Designing a minibinder against YafQ

This site on YafQ, a bacterial mRNA interferase, poses a mixed chemical problem. An exposed strand edge offers backbone hydrogen bonds, while the neighboring helices present aromatic and aliphatic side chains bordered by lysines. A binder has to pair with the strand, cover the nonpolar surface and accommodate the charged rim.

Target sequence: MVEKGPRYKILWTSQYKKDVKRAKKRNYDMEELYAVISKLANDAPLEDKYRDHALGGNWSGHRELHIKPDWLLVYRKQDDVLILELVRTGTHSDLFDK

Starting design, 63 residues: DILDEVDIKESEDGTILTVNGLIIDLKNGYVIFDPNSPTYRKWTPEDVKIIMDYMLEVMDKLQ

Predicted starting complex, target first:
Amino acid sequence: MVEKGPRYKILWTSQYKKDVKRAKKRNYDMEELYAVISKLANDAPLEDKYRDHALGGNWSGHRELHIKPDWLLVYRKQDDVLILELVRTGTHSDLFDK
Amino acid sequence: DILDEVDIKESEDGTILTVNGLIIDLKNGYVIFDPNSPTYRKWTPEDVKIIMDYMLEVMDKLQ
């Protein structure tokens, strides 16, 4: 386990803000979201349960993890400028359906 | 209230806040730990909660 971590600037999109508001209305356990974000910002190892993986296609350069089986976080790390960008969060339907 | 115990500094146009060693850009939607802060440390889940609560609180006040 890395005892030191890079200090990522945390950025969020306008849609992420709306997504968070919706998650709170659905009574999601927001502490789980905060916990995984802190790990990402510290560049800490992620537990296997998150099933963190790269996205392809139109989402190239983005990653996705599972806070719960149907609660996703889509994010991007730009290591050259040390930015953690929070892009979307919600269900598969919220994020990928029209 | 999470703001009761914090040292808050605001830029002249109100778009940049410094809160307990965090620099918050309200217009661009980002936050960093102030590299000059004596309390510089790794992010905690509570730090993230404060940021997210503040993000939503500011949205409610925009007119």

The complexes described here are computer models, and every binding outcome is a prediction drawn from them, not a measurement.

In the starting design, the binder's fourth strand pairs with the target, Gly29 bonding to the backbone of Trp12 and Val31 to that of Ile10. A binder loop lays Trp43 against target Ile10, Ser38, Ala41 and Asn42. The binder's helix then crosses target Tyr34, Tyr16 and Val20, reaching Lys21 and Lys24. Each trial changes the binder and is compared with the template, the best design so far, which is initially this one.

Trial 1 changes Tyr40 to Phe and Trp43 to Phe. The design ranks level with the template, which stays. Phe40 settles against target Lys4, Gly5 and Pro6, where the tyrosine has no steady contact. Phe43 still packs on target Ile10, Ser38 and Ala41, but lacks the indole NH and loses the hydrogen bond to the Tyr8 backbone. Either that bond is dispensable or the new packing offsets its loss.

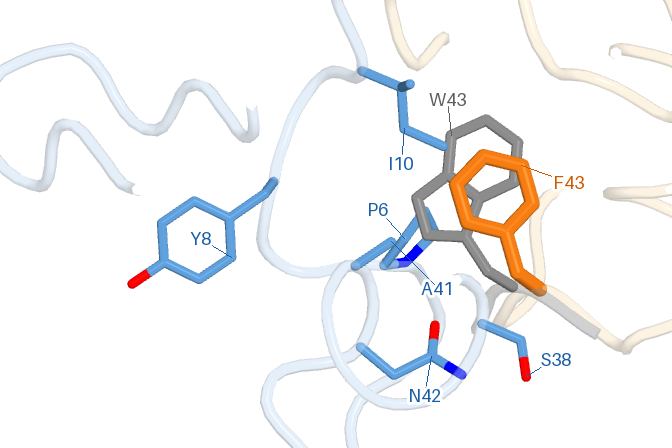
Trp43 to Phe near target Tyr8, Ile10, Ser38 and Ala41, with the old side chain gray, the new one orange and target residues blue. Each close-up shows one of several predicted models, with close polar atoms joined by dashes; some don't hold up in repeat predictions, and the text doesn't count them.

Trial 2 combines Tyr30 to Arg, Pro45 to Lys and Asp60 to Glu, and ranks lower. Lys45 gains a salt bridge with target Glu31 but gives up Ser38. Arg30 loses the packing on target Lys9, and Glu60 drops the salt bridge to Lys21. Binder Trp43 also loses its hold on the Tyr8 backbone, Ser38 and Ala41. These losses plausibly outweigh the new ion pair, though no single change can be blamed.

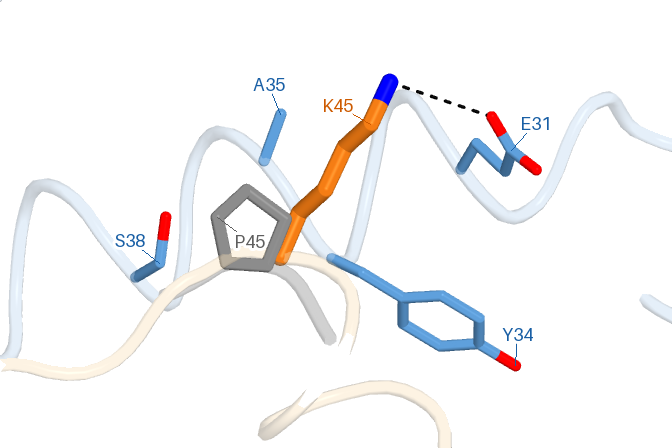
Pro45 to Lys beside target Glu31, Tyr34, Ala35 and Ser38.

Trial 3 makes Val31 to Ala, Lys49 to Arg and Met52 to Phe. It outperforms the template in silico and replaces it. Where Met52 touches target Tyr16 and Tyr34, Phe52 also reaches Leu33, Ile37 and Leu86, as if the broad ring fills a hydrophobic hollow more completely. Ala31 keeps the backbone bond to target Ile10 without packing on it, and Arg49 rests on Tyr34 as the lysine does. The phenylalanine is the most apparent explanation, but it is not tested alone.

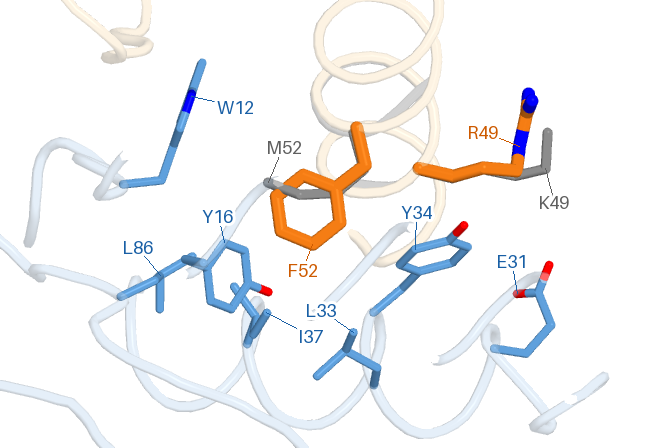
Met52 to Phe and Lys49 to Arg among target Tyr16, Leu33, Tyr34, Ile37 and Leu86.

Trial 4 tests Tyr40 to Phe by itself, and the ranking holds steady, so the template is kept. The loop ring shifts from target Gly5 and Pro6 to Arg7. Its hydroxyl appears to contribute little here.

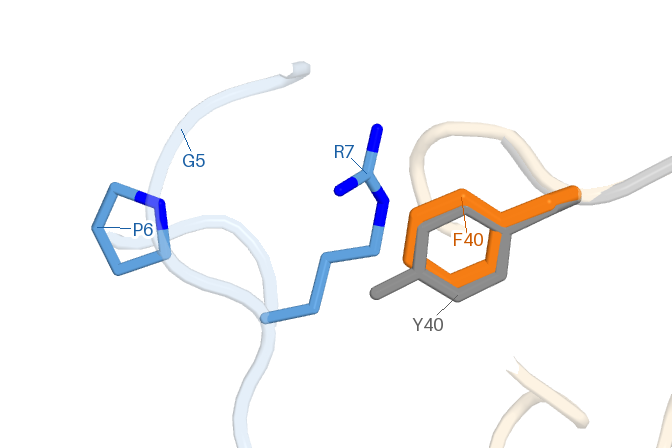
Tyr40 to Phe near target Gly5, Pro6 and Arg7.

With Ala31 to Leu, trial 5 scores below the template. The backbone bond to target Ile10 survives, yet the larger side chain adds no packing of its own. Binder Phe33 moves onto target Tyr8 and Ile10, while Trp43 loses its Tyr8 hydrogen bond and its packing on Ser38 and Asn42. Extra bulk on the strand may be unsettling the adjacent loop.

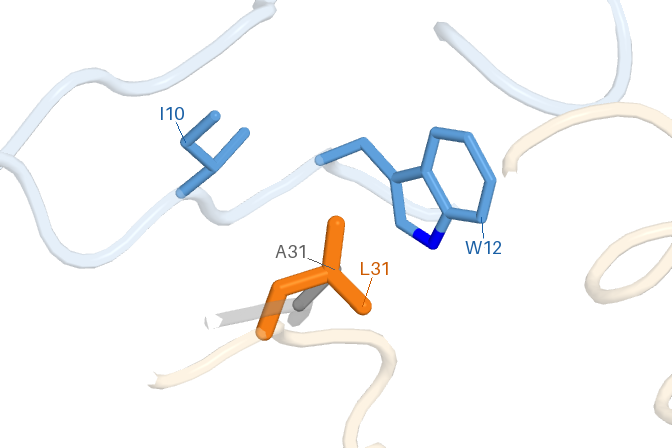
Ala31 to Leu beside target Ile10 and Trp12.

Trial 6, Asn28 to Asp, leaves the ranking essentially unchanged and is not kept. The loop asparagine only grazes target Leu11, and the aspartate finds no lasting partner, so the added charge has little to act on.

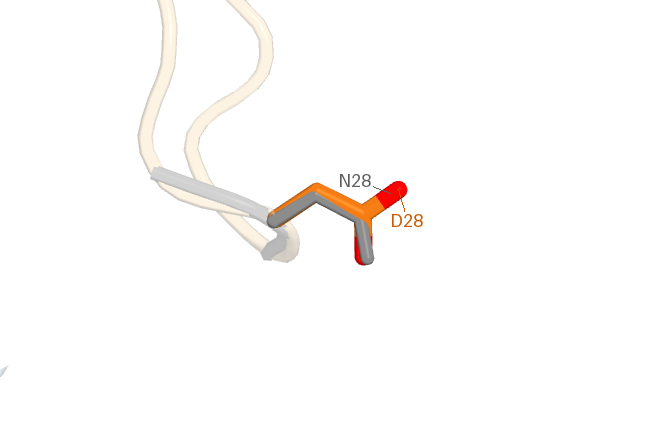
Asn28 to Asp, with no target residue near enough to draw.

Trial 7 introduces Tyr30 to Trp and Asp53 to Trp. It ranks alongside the template and is set aside. Trp30 extends the strand's packing from target Leu11 to Lys9. Asp53, which in this template only brushes target Lys24 and Tyr34, gives way to a ring with no steady contact. Elsewhere, binder Arg49 pairs with target Glu31 and Phe52 leaves Leu33. The added aromatic surface brings no net predicted benefit.

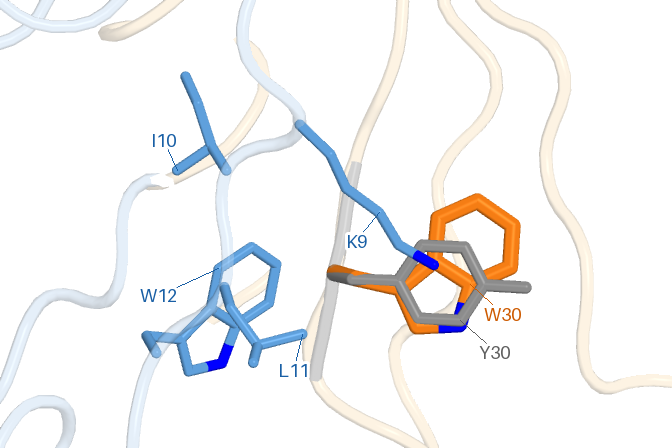
Tyr30 to Trp near target Lys9 and Leu11.

Trial 8 brings together Ala31 to Leu, Arg49 to His and Leu56 to Ile, and ranks far worse. The model cannot place the binder reliably, so there are no new contacts to read. Leu31 is already unfavorable alone. The shorter histidine against target Tyr34, or the β-branched isoleucine in the helix facing Val20, Lys21 and Lys24, may add to the cost.

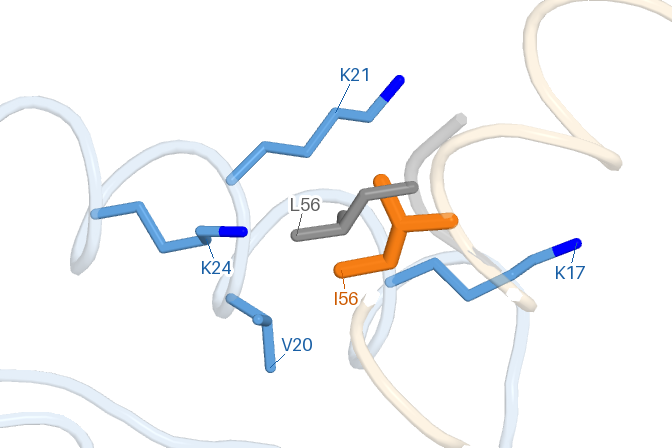
Leu56 to Ile with target Lys17, Val20, Lys21 and Lys24.

In trial 9, Asp25 to Asn, Gly29 to Ser and Arg49 to Glu together score on a par with the template, which stands. Residue 25 stays at the fringe of target Trp12. Ser29 preserves the backbone bond to Trp12 and adds some packing on it. Glu49 still lies against target Tyr34 despite the reversed charge, suggesting that this contact relies mainly on the side chain's methylene groups.

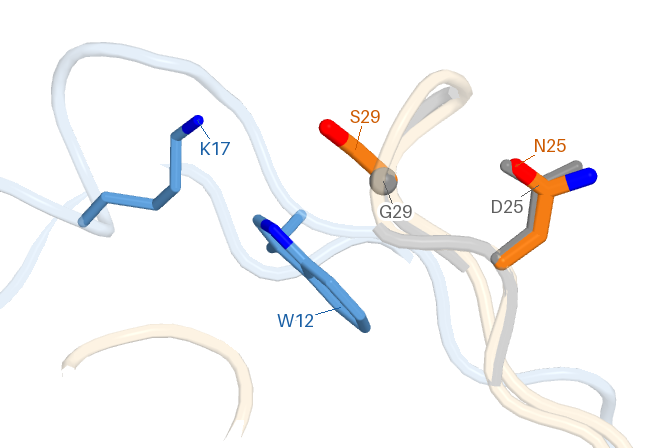
Gly29 to Ser and Asp25 to Asn near target Trp12 and Lys17.

Trial 10 changes Ala31 to Val, Phe33 to Ile and Trp43 to Arg. It underperforms badly in silico, with no dependable binding arrangement. Valine is accommodated at position 31 in the starting design, so suspicion falls on the lost rings: Phe33 on target Pro6, and Trp43 on Pro6, Ile10, Ser38, Ala41 and Asn42. A flexible cation is probably a poor substitute for indole on that partly nonpolar patch.

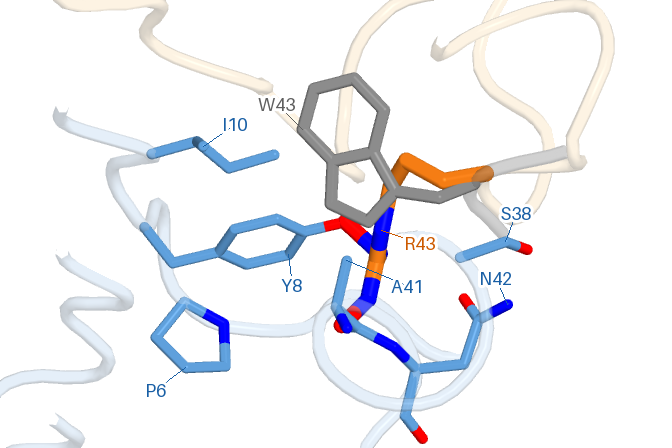
Trp43 to Arg among target Pro6, Tyr8, Ile10, Ser38, Ala41 and Asn42.

Trial 11 pairs Gly29 to Phe with Val48 to Tyr, and is expected to be a much weaker binder. No trustworthy complex emerges. In the template, Gly29 bonds to the backbone of target Trp12 and Val48 fits against Tyr34, Ile37 and Ser38. A large ring at either close approach could force the proteins apart.

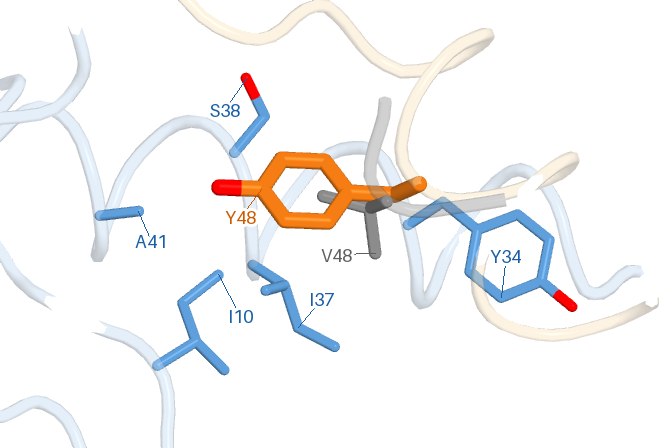
Val48 to Tyr facing target Tyr34, Ile37 and Ser38.

Trial 12, Leu56 to Asp, ranks neither higher nor lower and is not carried forward. Packing on target Val20, Lys21 and Lys24 is exchanged for a salt bridge with Lys24. Binder Phe52 shifts from target Leu33 and Ile37 toward Trp12, and Arg49 pairs with Glu31. Lysine offers both a hydrocarbon stem and a charged tip, which may be why this position accepts either chemistry.

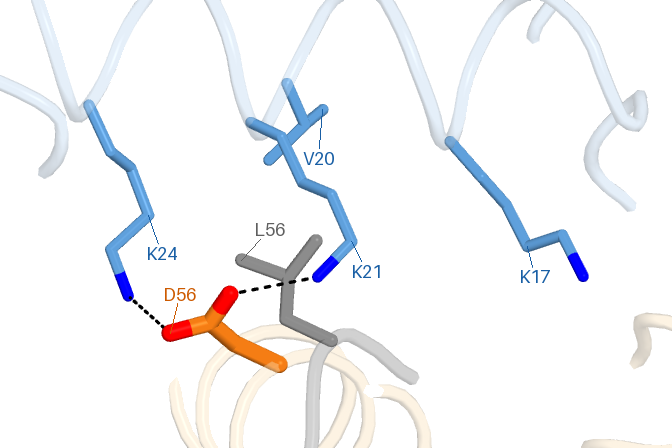
Leu56 to Asp near target Val20, Lys21 and Lys24.

Trial 13 makes Ile32 to Lys, Trp43 to Arg and Arg49 to Ala. It scores far below the template, and the binder's placement is too uncertain to interpret. Lys32 would bring a like charge to target Lys9, and Ala49 would offer little to Tyr34. Arg43 again removes the loop's ring and again accompanies a large drop, though never as a lone change.

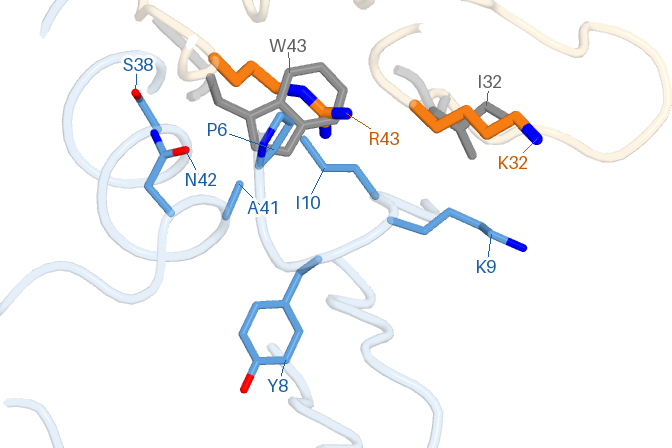
Trp43 to Arg and Ile32 to Lys with target Tyr8, Lys9, Ile10, Ser38 and Asn42.

Trial 14, Leu26 to Val with Ala31 to Phe, ranks worse. Val26 loses the leucine's faint contact with target Trp12. Phe31 retains the backbone bond and packs on target Ile10 and Trp12, but binder Trp43 loses its bond to the Tyr8 backbone, as it does with Leu31. The extra packing may come at the expense of the loop's fit.

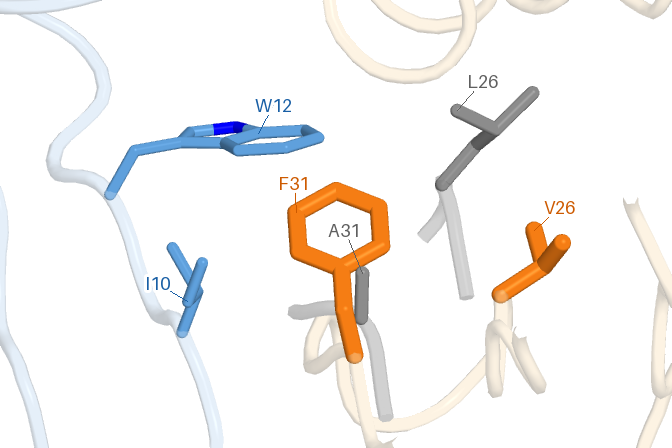
Ala31 to Phe and Leu26 to Val beside target Ile10 and Trp12.

Trial 15 changes Ile32 to Glu and Lys42 to Arg. The design ranks higher and becomes the template. Glu32 keeps the packing on target Lys9 and adds a salt bridge to it. Arg42 stays against target Asn42 and also reaches Gly5. Charge complementarity on the strand and broader loop contact are both plausible contributors, and the trial does not separate them.

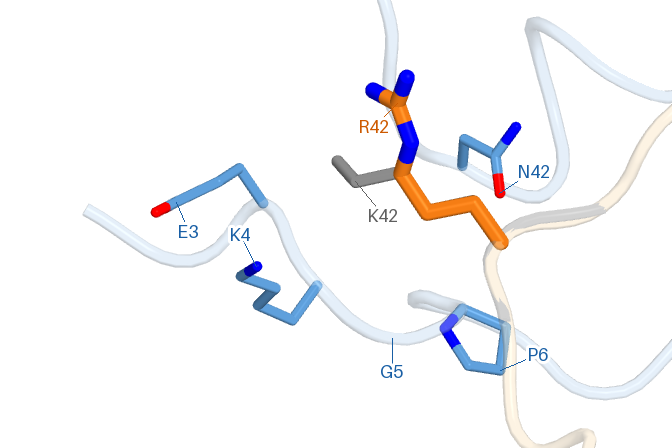
Lys42 to Arg near target Lys4, Gly5, Pro6 and Asn42.

Trial 16 makes Gly29 to Val and Ala31 to Trp, and ranks much lower. Trp31 keeps its backbone bond to target Ile10 and packs on Trp12, but Val29 loses the backbone bond to Trp12 and only skims the strand. New contacts from binder Tyr30 to target Lys9 and from Asp53 to Lys24 do not compensate. The combined bulk probably pries open the strand pairing.

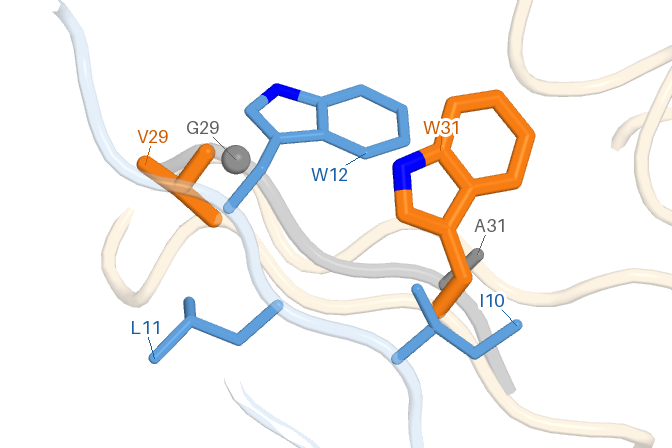
Ala31 to Trp and Gly29 to Val along target Ile10, Leu11 and Trp12.

Trial 17, Asp53 to Glu, scores above the template and is adopted. The aspartate makes only glancing contact with target Lys24. One methylene longer, the glutamate forms a salt bridge with Lys24 and both hydrogen bonds to and packs against Tyr34. Binder loop contacts also shift from target Pro6 toward Arg7. Since the charge is unchanged, reach is the likely advantage.

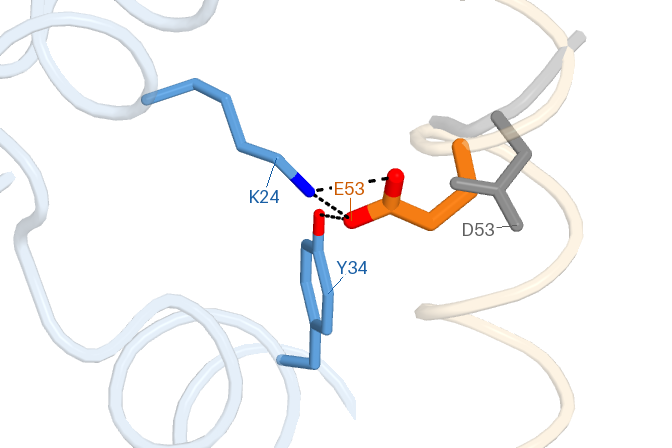
Asp53 to Glu with target Lys24 and Tyr34.

The trial 17 design is the best overall and ranks far better than the start, with a confidently modeled interface. It carries Val31 to Ala, Ile32 to Glu, Lys42 to Arg, Lys49 to Arg, Met52 to Phe and Asp53 to Glu. In its model, Arg42 hydrogen bonds to the backbone of target Lys4, Gly5, Pro6 and Asn42. Glu32 packs on target Lys9 without the earlier salt bridge, so that ion pair is uncertain.

Final design: DILDEVDIKESEDGTILTVNGLIIDLKNGYAEFDPNSPTYRRWTPEDVRIIFEYMLEVMDKLQ

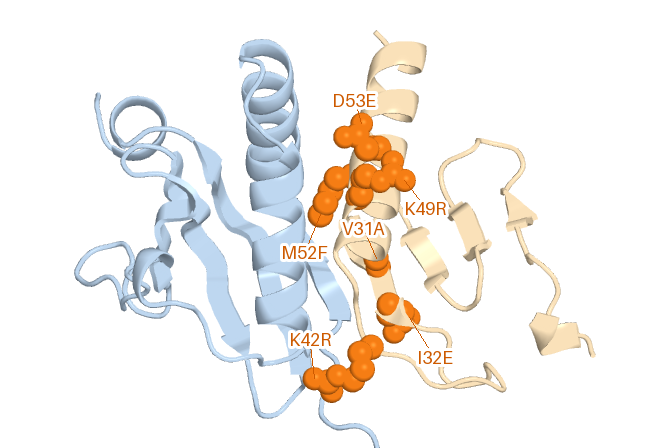
The whole final complex, with the target pale blue, the binder pale orange and side chains that differ from the start shown as orange spheres.

For this target, the predictions favor close backbone pairing with Ile10 and Trp12, supported by small binder residues: glycine or serine at 29 and alanine at 31. They favor an aromatic ring at binder position 43 over target Ile10, Ser38 and Ala41, and a compact valine at 48. Phenylalanine at 52 appears to suit the hollow around target Tyr16, Tyr34 and Leu86, with the binder's Met55 and Met59 continuing the packing toward Lys17.

Around that core, the predictions favor glutamate at 53, long enough to join target Lys24 and Tyr34. More tentatively, they favor glutamate at 32 beside target Lys9 and arginine at 42 near the target's N-terminal loop. Binder positions 28, 40, 49 and 56 tolerate some variation. The main thing to avoid is bulk at 31, followed by changes seen only in poorly ranked combinations, notably large or branched residues at 29, arginine at 43 and tyrosine at 48.